Designing a nanobody against a Chloroflexota GATA-type domain protein

The target, a GATA-type domain-containing protein from a Chloroflexota bacterium (possibly just one domain of it): MAFDRPSHVCPVCGYPDLRQPPWRGDSGSFEICSSCGTHFGYEDAAGGDVLARPARYLVLREKWKAAGYPWFSPSRRPPSGWDPIRQLRRITERNRSDED

The starting nanobody, 120 residues long: EVQLAESGGGLVEPGGSLRLSCAASGRTFSDLSIGWGRQAPGKQRELVATIYYNGRINYVDSVKGRFTISRDNAKNTVYLQMNSLKPEDTAVYYCNAAWDDDDGYASNSWGQGTQVTVSS

Modelled complex:
């Protein structure tokens, strides 16, 4: 189970435990992030414009934040002590002590 | 494990309609997010409509206003009503289900597909 389990960070919300990278070349994973609910290969496809993906992740992130950082999955519970703001800082800040 | 059974494909003239059905089993249906992808020969498969477990619905722009996705929890079935069909809608249509499995992995799987052909 844990042996050889890949782990990839969600580019929208910082959730650390995606099963697949969001994309392999032009192929999206179709994975839905358990935390923010982003549907990779679909909501981030940007009409096939790979250069537009980072901007799409920012739009999706702001939508998730505005909704109050909801946990998406109906069946996987949040990790113990889950803090979506700390989770998000993983991908928006380089240093955890730089907290402003 | 989720099992998916698609039906409702066929040959139709431009402007016509079809309704696809996807019956899902193997996990609690209300926990599934279910959608439809399509793949024309030589092209990448694309999701075109999804209804998420929480009721959120999303369409790609090329099908908005023509396709309607719906779910019937009593029948464990998701439908895609396709109206005003165009030749460019010709593809194999696949049902896709997404869920989190018991080992904490996000998973999705595809059905076997149903052919939709729009031809004058």
């Amino acid at each position: 189970m844990a042996f050889d389990r890949p782990s990839h960070v969600c580019p929208v919300c910082g959730y650390p435990d995606l099963r697949q990278p969001p994309w392999r070349g032009d192929s999206g994973s179709f994975e839905i992030c358990s935390s923010c609910g982003t549907h990779f290969g679909y909501e981030d496809a940007a009409g096939g414009d790979v250069l537009a993906r980072p901007a799409r992740y920012l739009v999706l992130r702001e939508k998730w934040k505005a909704a109050g950082y909801p946990w998406f999955s109906p069946s996987r519970r949040p990790p113990s002590g889950w803090d979506p703001i700390r989770q998000l800082r993983r991908i928006t800040e380089r240093n955890r002590s730089d907290e402003d | 494990e989720v099992q998916l059974a698609e039906s409702g494909g066929g040959l139709v003239e431009p402007g016509g309609s079809l309704r696809l059905s996807c019956a899902a089993s193997g996990r609690t249906f209300s926990d599934l997010s279910i959608g439809w992808g399509r793949q024309a020969p030589g092209k990448q498969r694309e999701l075109v409509a999804t209804i998420y477990y929480n009721g959120r619905i999303n369409y790609v722009d090329s099908v908005k206003g023509r396709f309607t996705i719906s779910r019937d929890n009593a029948k464990n079935t998701v439908y895609l009503q396709m109206n005003s069909l165009k030749p460019e809608d010709t593809a194999v249509y696949y049902c896709n289900a997404a869920w989190d499995d018991d080992d904490g992995y996000a998973s999705n799987s595809w059905g076997q597909g149903t052919q939709v052909t729009v031809s004058s």

The site spans the target's strand residues F30 to C33 and G37 to F40, the neighboring Y42 and helical E43, and loops bearing R19 and F72 to R76. The nanobody meets it with its CDRs and some framework. All structures and outcomes here reflect how a prediction model sees the interface, and none is an experimental measurement. Numbering is sequential along each chain, rather than by an antibody scheme. Replacements are always in the binder, and the starting design is the first lead.

1. S33T/R56T. In CDR1, S33 only grazes target I32 and F72. In CDR2, R56 hydrogen-bonds to the backbone of target G37 and forms a salt bridge with E43. The result is a predicted loss, and the model cannot place the binder reliably. Threonine lacks arginine's reach and charge, which may matter, but neither replacement is tested alone.

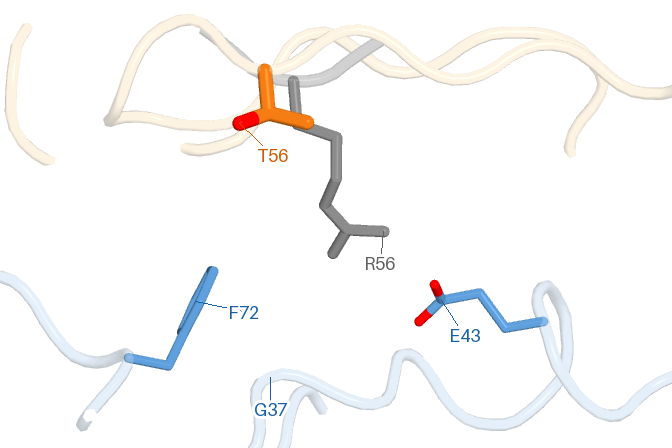
R56T near target G37 and E43, with the old side chain in gray, the new one in orange and target residues in blue. Throughout, dashed lines are the polar contacts of just the one model drawn; the text follows the consensus of the predictions, so the two can differ.

2. N54L/A106H/N108T. N54 in CDR2 brushes target F72. In CDR3, A106 rests on target E31, while N108 lies against F30 and hydrogen-bonds to the backbone of S29 and F30. A large predicted loss follows, with no dependable binding geometry. Histidine may crowd the strand and threonine may miss the backbone bonds, though N54L could also be responsible.

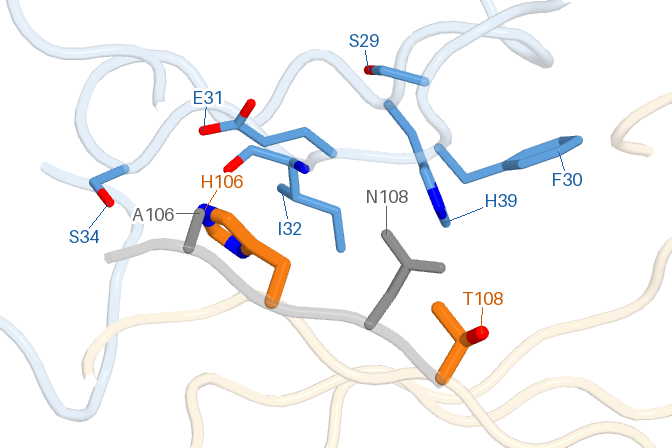
A106H and N108T beside target S29, F30 and E31.

3. Y52V/Y53L/R56V. All are in CDR2. Y52 contacts target I32 and hydrogen-bonds to H39, Y53 covers F72 and P74 and bonds to the F72 backbone, and R56 reaches G37 and E43. This candidate takes a large predicted loss, and its placement is uncertain. Aliphatic side chains keep some hydrophobicity, but presumably cannot stand in for the rings and polar tips.

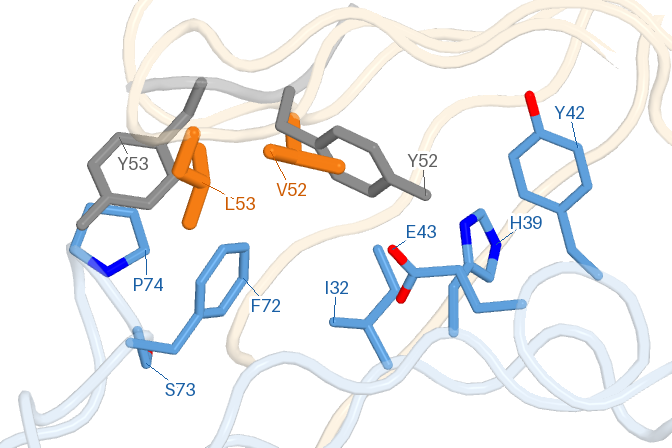
Y52V and Y53L laid onto the earlier design's pose, near target I32, H39, F72 and P74.

4. N58R/D101E. N58 in CDR2 lies against target Y42 and hydrogen-bonds to it and to E43. D101 in CDR3 pairs with target R19. This is a predicted gain, and the candidate becomes the current lead. R58 stays on Y42 and takes over the E43 salt bridge from binder R56, while E101 hardly reaches R19. Binder L47, A49 and T50 add contacts around target H39 to Y42, although binder D31 and V60 lose theirs. Arginine plausibly suits an aromatic ring next to an acid, but the two replacements share the credit.

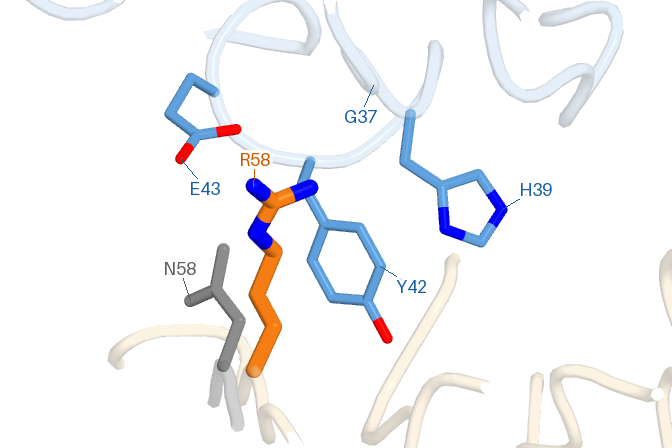
N58R beside target Y42 and E43.

5. N54T. The asparagine makes only glancing contact with target F72. Changing it brings a large predicted loss and leaves the docking unresolved. The contacts do not explain this. Asparagine tolerates turn conformations that most residues resist, so it may be shaping CDR2.

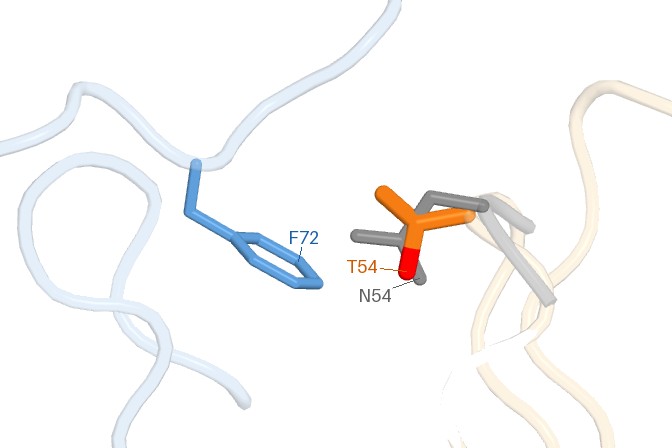
N54T laid onto the earlier design's pose, with target F72.

6. Y53S/N54Y/D100T. Y53 sits on target F72 and P74, with N54 at the edge of F72. D100 in CDR3 hydrogen-bonds to target S34 and S73 and leans on R76. The predicted loss is large, and no trustworthy complex emerges. Shifting the tyrosine along by one position apparently fails to compensate, though the changes at 54 and 100 could be harmful in themselves.

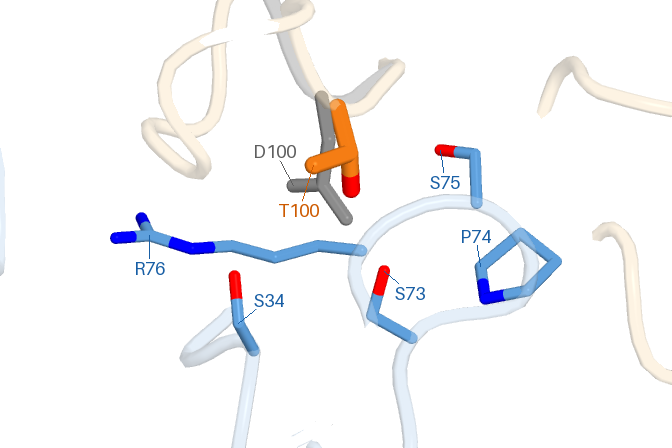
D100T laid onto the earlier design's pose, near target S34, S73 and R76.

7. R58Y. The arginine rests on target Y42 and pairs with E43. With tyrosine there is a large predicted loss, and the model is unsure where the binder goes. Both asparagine and arginine can engage E43 from this position, whereas a rigid ring may be unable to aim its hydroxyl there.

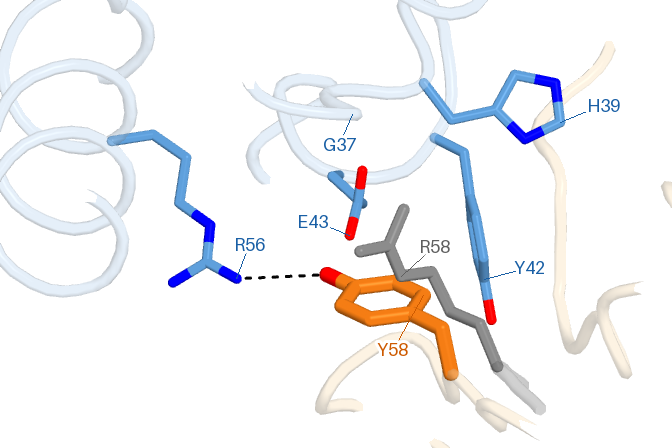
R58Y near target H39, Y42 and E43.

8. T50W. This CDR2 threonine nestles against target H39 and Y42 and makes side-chain and backbone hydrogen bonds with Y42. The outcome is a large predicted loss without a reliable structure. Tryptophan is probably too big for the space, and it also removes the hydroxyl.

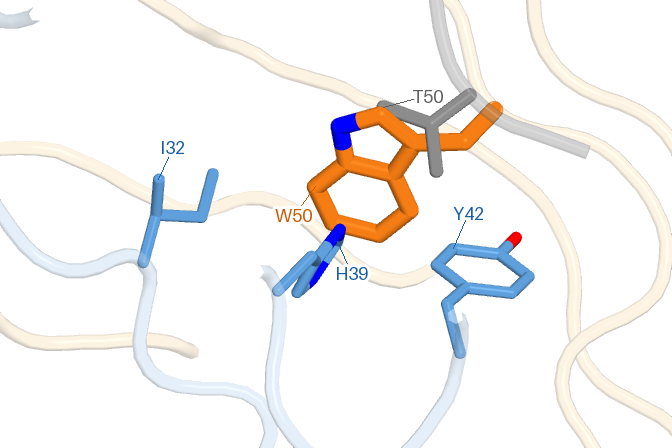
T50W among target I32, H39 and Y42.

9. S33M/Y52T/Y53G. S33 skims target I32. Y52 now spans target I32, H39 and F72, and Y53 covers F72 and P74. The combination gives a large predicted loss, with the binder's position in doubt. Removing both rings likely empties much of the interface, and the effect of methionine cannot be separated out.

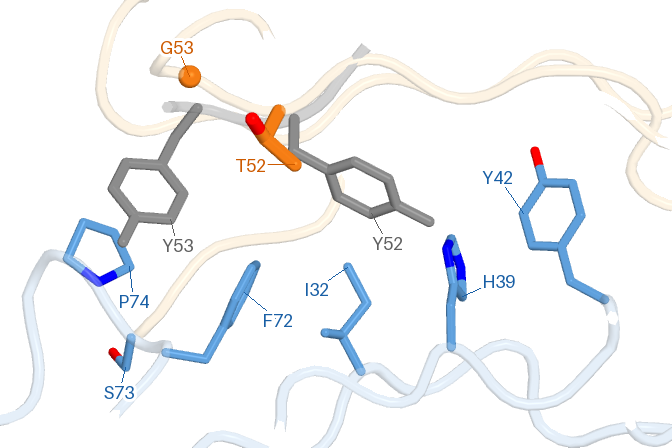
Y52T and Y53G laid onto the earlier design's pose, near target H39, F72 and P74.

10. N54V. Here the asparagine at the fringe of target F72 gives way to a hydrophobic residue. A large predicted loss results, with no settled docking. Valine and threonine both branch close to the backbone, so their shared outcome fits the idea of a sensitive turn without proving it.

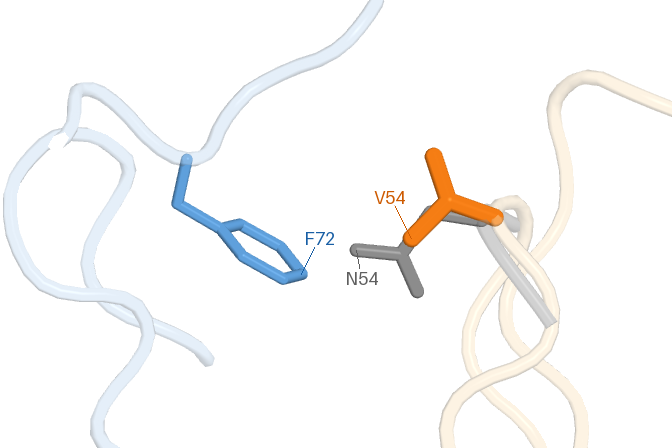
N54V laid onto the earlier design's pose, with target F72.

11. N54R/E101Y/D103F. N54 lightly touches target F72. In CDR3, E101 is just within reach of target R19, and D103 forms a salt bridge with it. The candidate shows a large predicted loss and cannot be positioned with confidence. Stripping acids beside an arginine-rich surface looks unfavorable, but changing N54 alone has already produced losses this large.

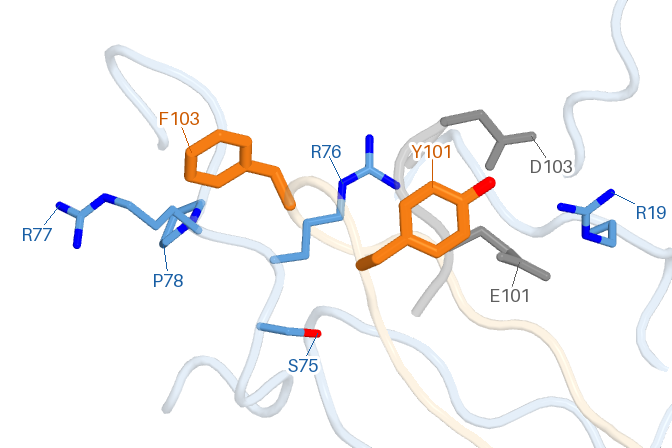
E101Y and D103F laid onto the earlier design's pose, near target R19, R76 and R77.

12. Y52Q/Y53A. These tyrosines cover target I32, H39, F72 and P74, with hydrogen bonds to H39 and the F72 backbone. Replacing them causes a large predicted loss and an ill-defined complex. Glutamine can still hydrogen-bond, so the missing ring surface is a likely cause. This shows that the pair matters, without showing which member matters more.

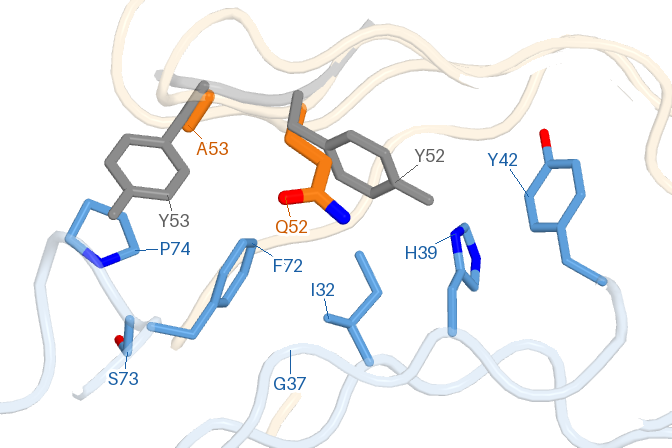
Y52Q and Y53A laid onto the earlier design's pose, near target I32, H39, F72 and P74.

13. D100H. The aspartate hydrogen-bonds to target S34 and S73 and lies against R76. Histidine delivers a predicted gain and is carried into the current lead. H100 fits against target I32, S34, F72 and S73, hydrogen-bonds to S34 and the I32 backbone, and bonds to S75 through its own backbone. Binder D103 adds a backbone bond to target R76. A polar ring seems to fill this partly hydrophobic spot while preserving hydrogen bonding.

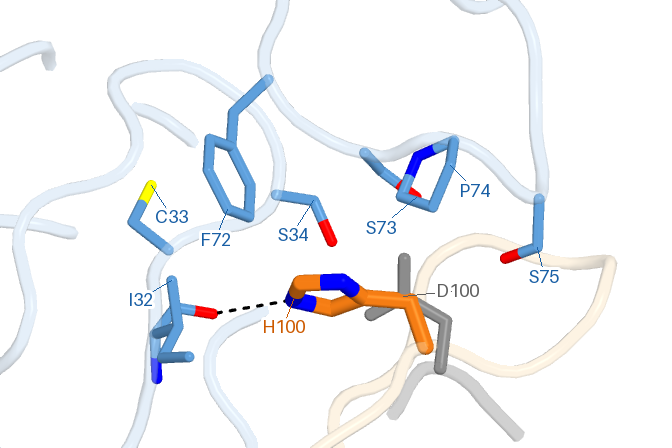
D100H among target I32, S34, F72 and S73.

14. Y59W. This CDR2 tyrosine has only marginal contact with target Y42. The prediction is essentially unchanged, so the current lead keeps Y59. Tryptophan is just as peripheral, which suggests its extra surface goes unused.

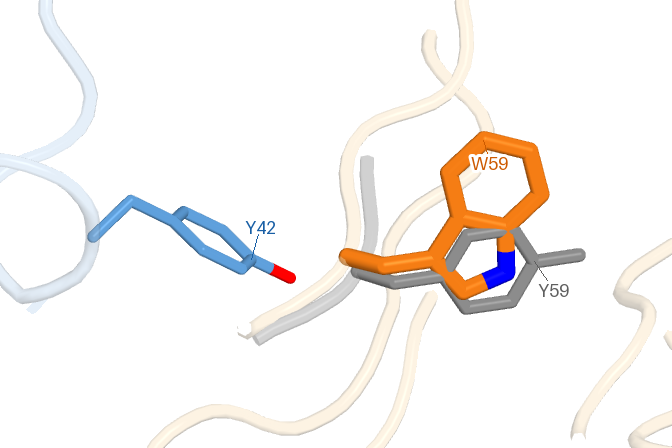
Y59W with target Y42.

15. S33Y. The CDR1 serine scarcely meets target I32. The candidate comes out as a predicted loss. Y33 does reach target I32 and F72, and binder D102 gains a backbone bond to R76, but binder A98 loses its contact with I32. The ring may be displacing existing packing as much as adding its own.

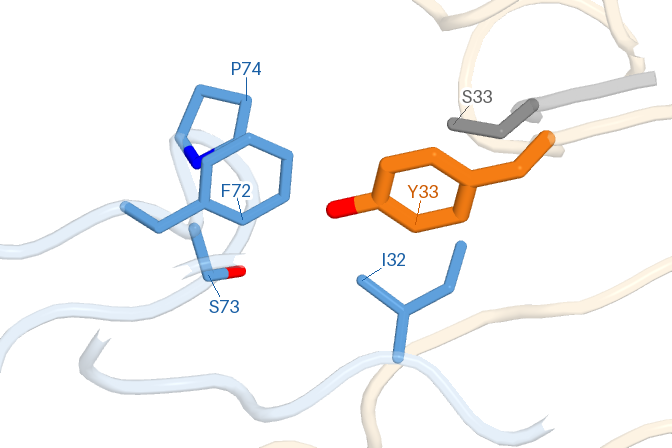
S33Y beside target I32 and F72.

16. D31L/S33N/A106D. In CDR1, D31 and S33 only brush target P74 and I32, respectively. A106 in CDR3 rests on target E31 and makes a backbone hydrogen bond to R19. Together they yield a predicted gain and form the new lead. L31 settles on target P74 and N33 on I32. D106 lies against target R19 and forms a salt bridge with R76, despite sitting near the like-charged E31. Binder R58 extends to target G37 and H39, while binder D103 loses its links to R5 and R76, and binder Q44 leaves target D26. Better packing and the new charge pair could both help, but no replacement is isolated.

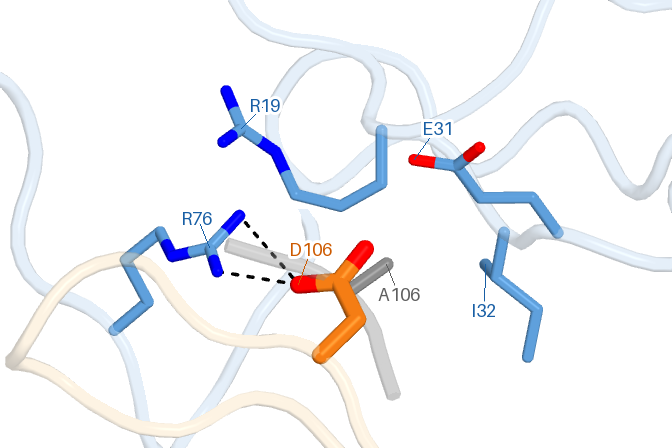
A106D among target R19, E31 and R76.

The best design overall is candidate 16, carrying D31L/S33N/N58R/D100H/D101E/A106D. It is a large predicted gain over the start, with a confidently modelled interface.

Its sequence: EVQLAESGGGLVEPGGSLRLSCAASGRTFSLLNIGWGRQAPGKQRELVATIYYNGRIRYVDSVKGRFTISRDNAKNTVYLQMNSLKPEDTAVYYCNAAWHEDDGYDSNSWGQGTQVTVSS

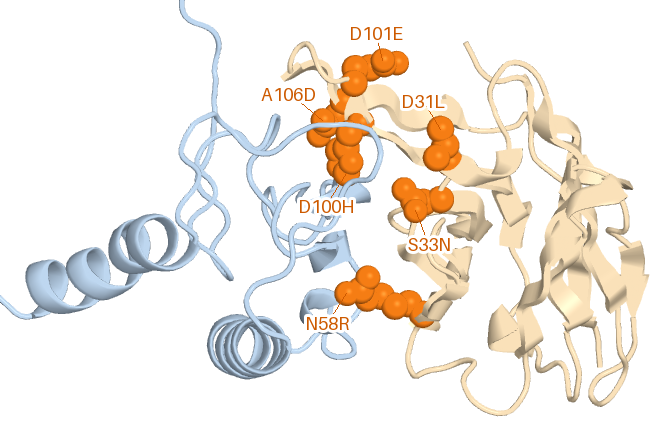
The whole final complex, with the target in pale blue, the binder in pale orange and side chains that differ from the start as orange spheres.

On this target, the predictions favor an aromatic core with polar edges. Binder Y52 and Y53 cover target I32, H39, F72 and P74, and a small hydroxyl-bearing residue at binder 50 fits against H39 and Y42. Arginine at binder 58 suits target Y42 and E43, while histidine at binder 100, the one gain traced to a single replacement, bridges the I32 strand and the F72 loop. Framework residues R45, L47 and W110 cover target F30.

With less certainty, the predictions favor leucine at binder 31 against target P74, a modest polar residue at binder 33, and acids at binder 102 and 106 facing target R77 and R76. They disfavor removing the tyrosine pair, introducing tryptophan at binder 50, or placing tyrosine at binder 33 or 58. Binder N54 is also best left alone: it hardly contacts the target, yet every candidate that replaces it suffers a large predicted loss.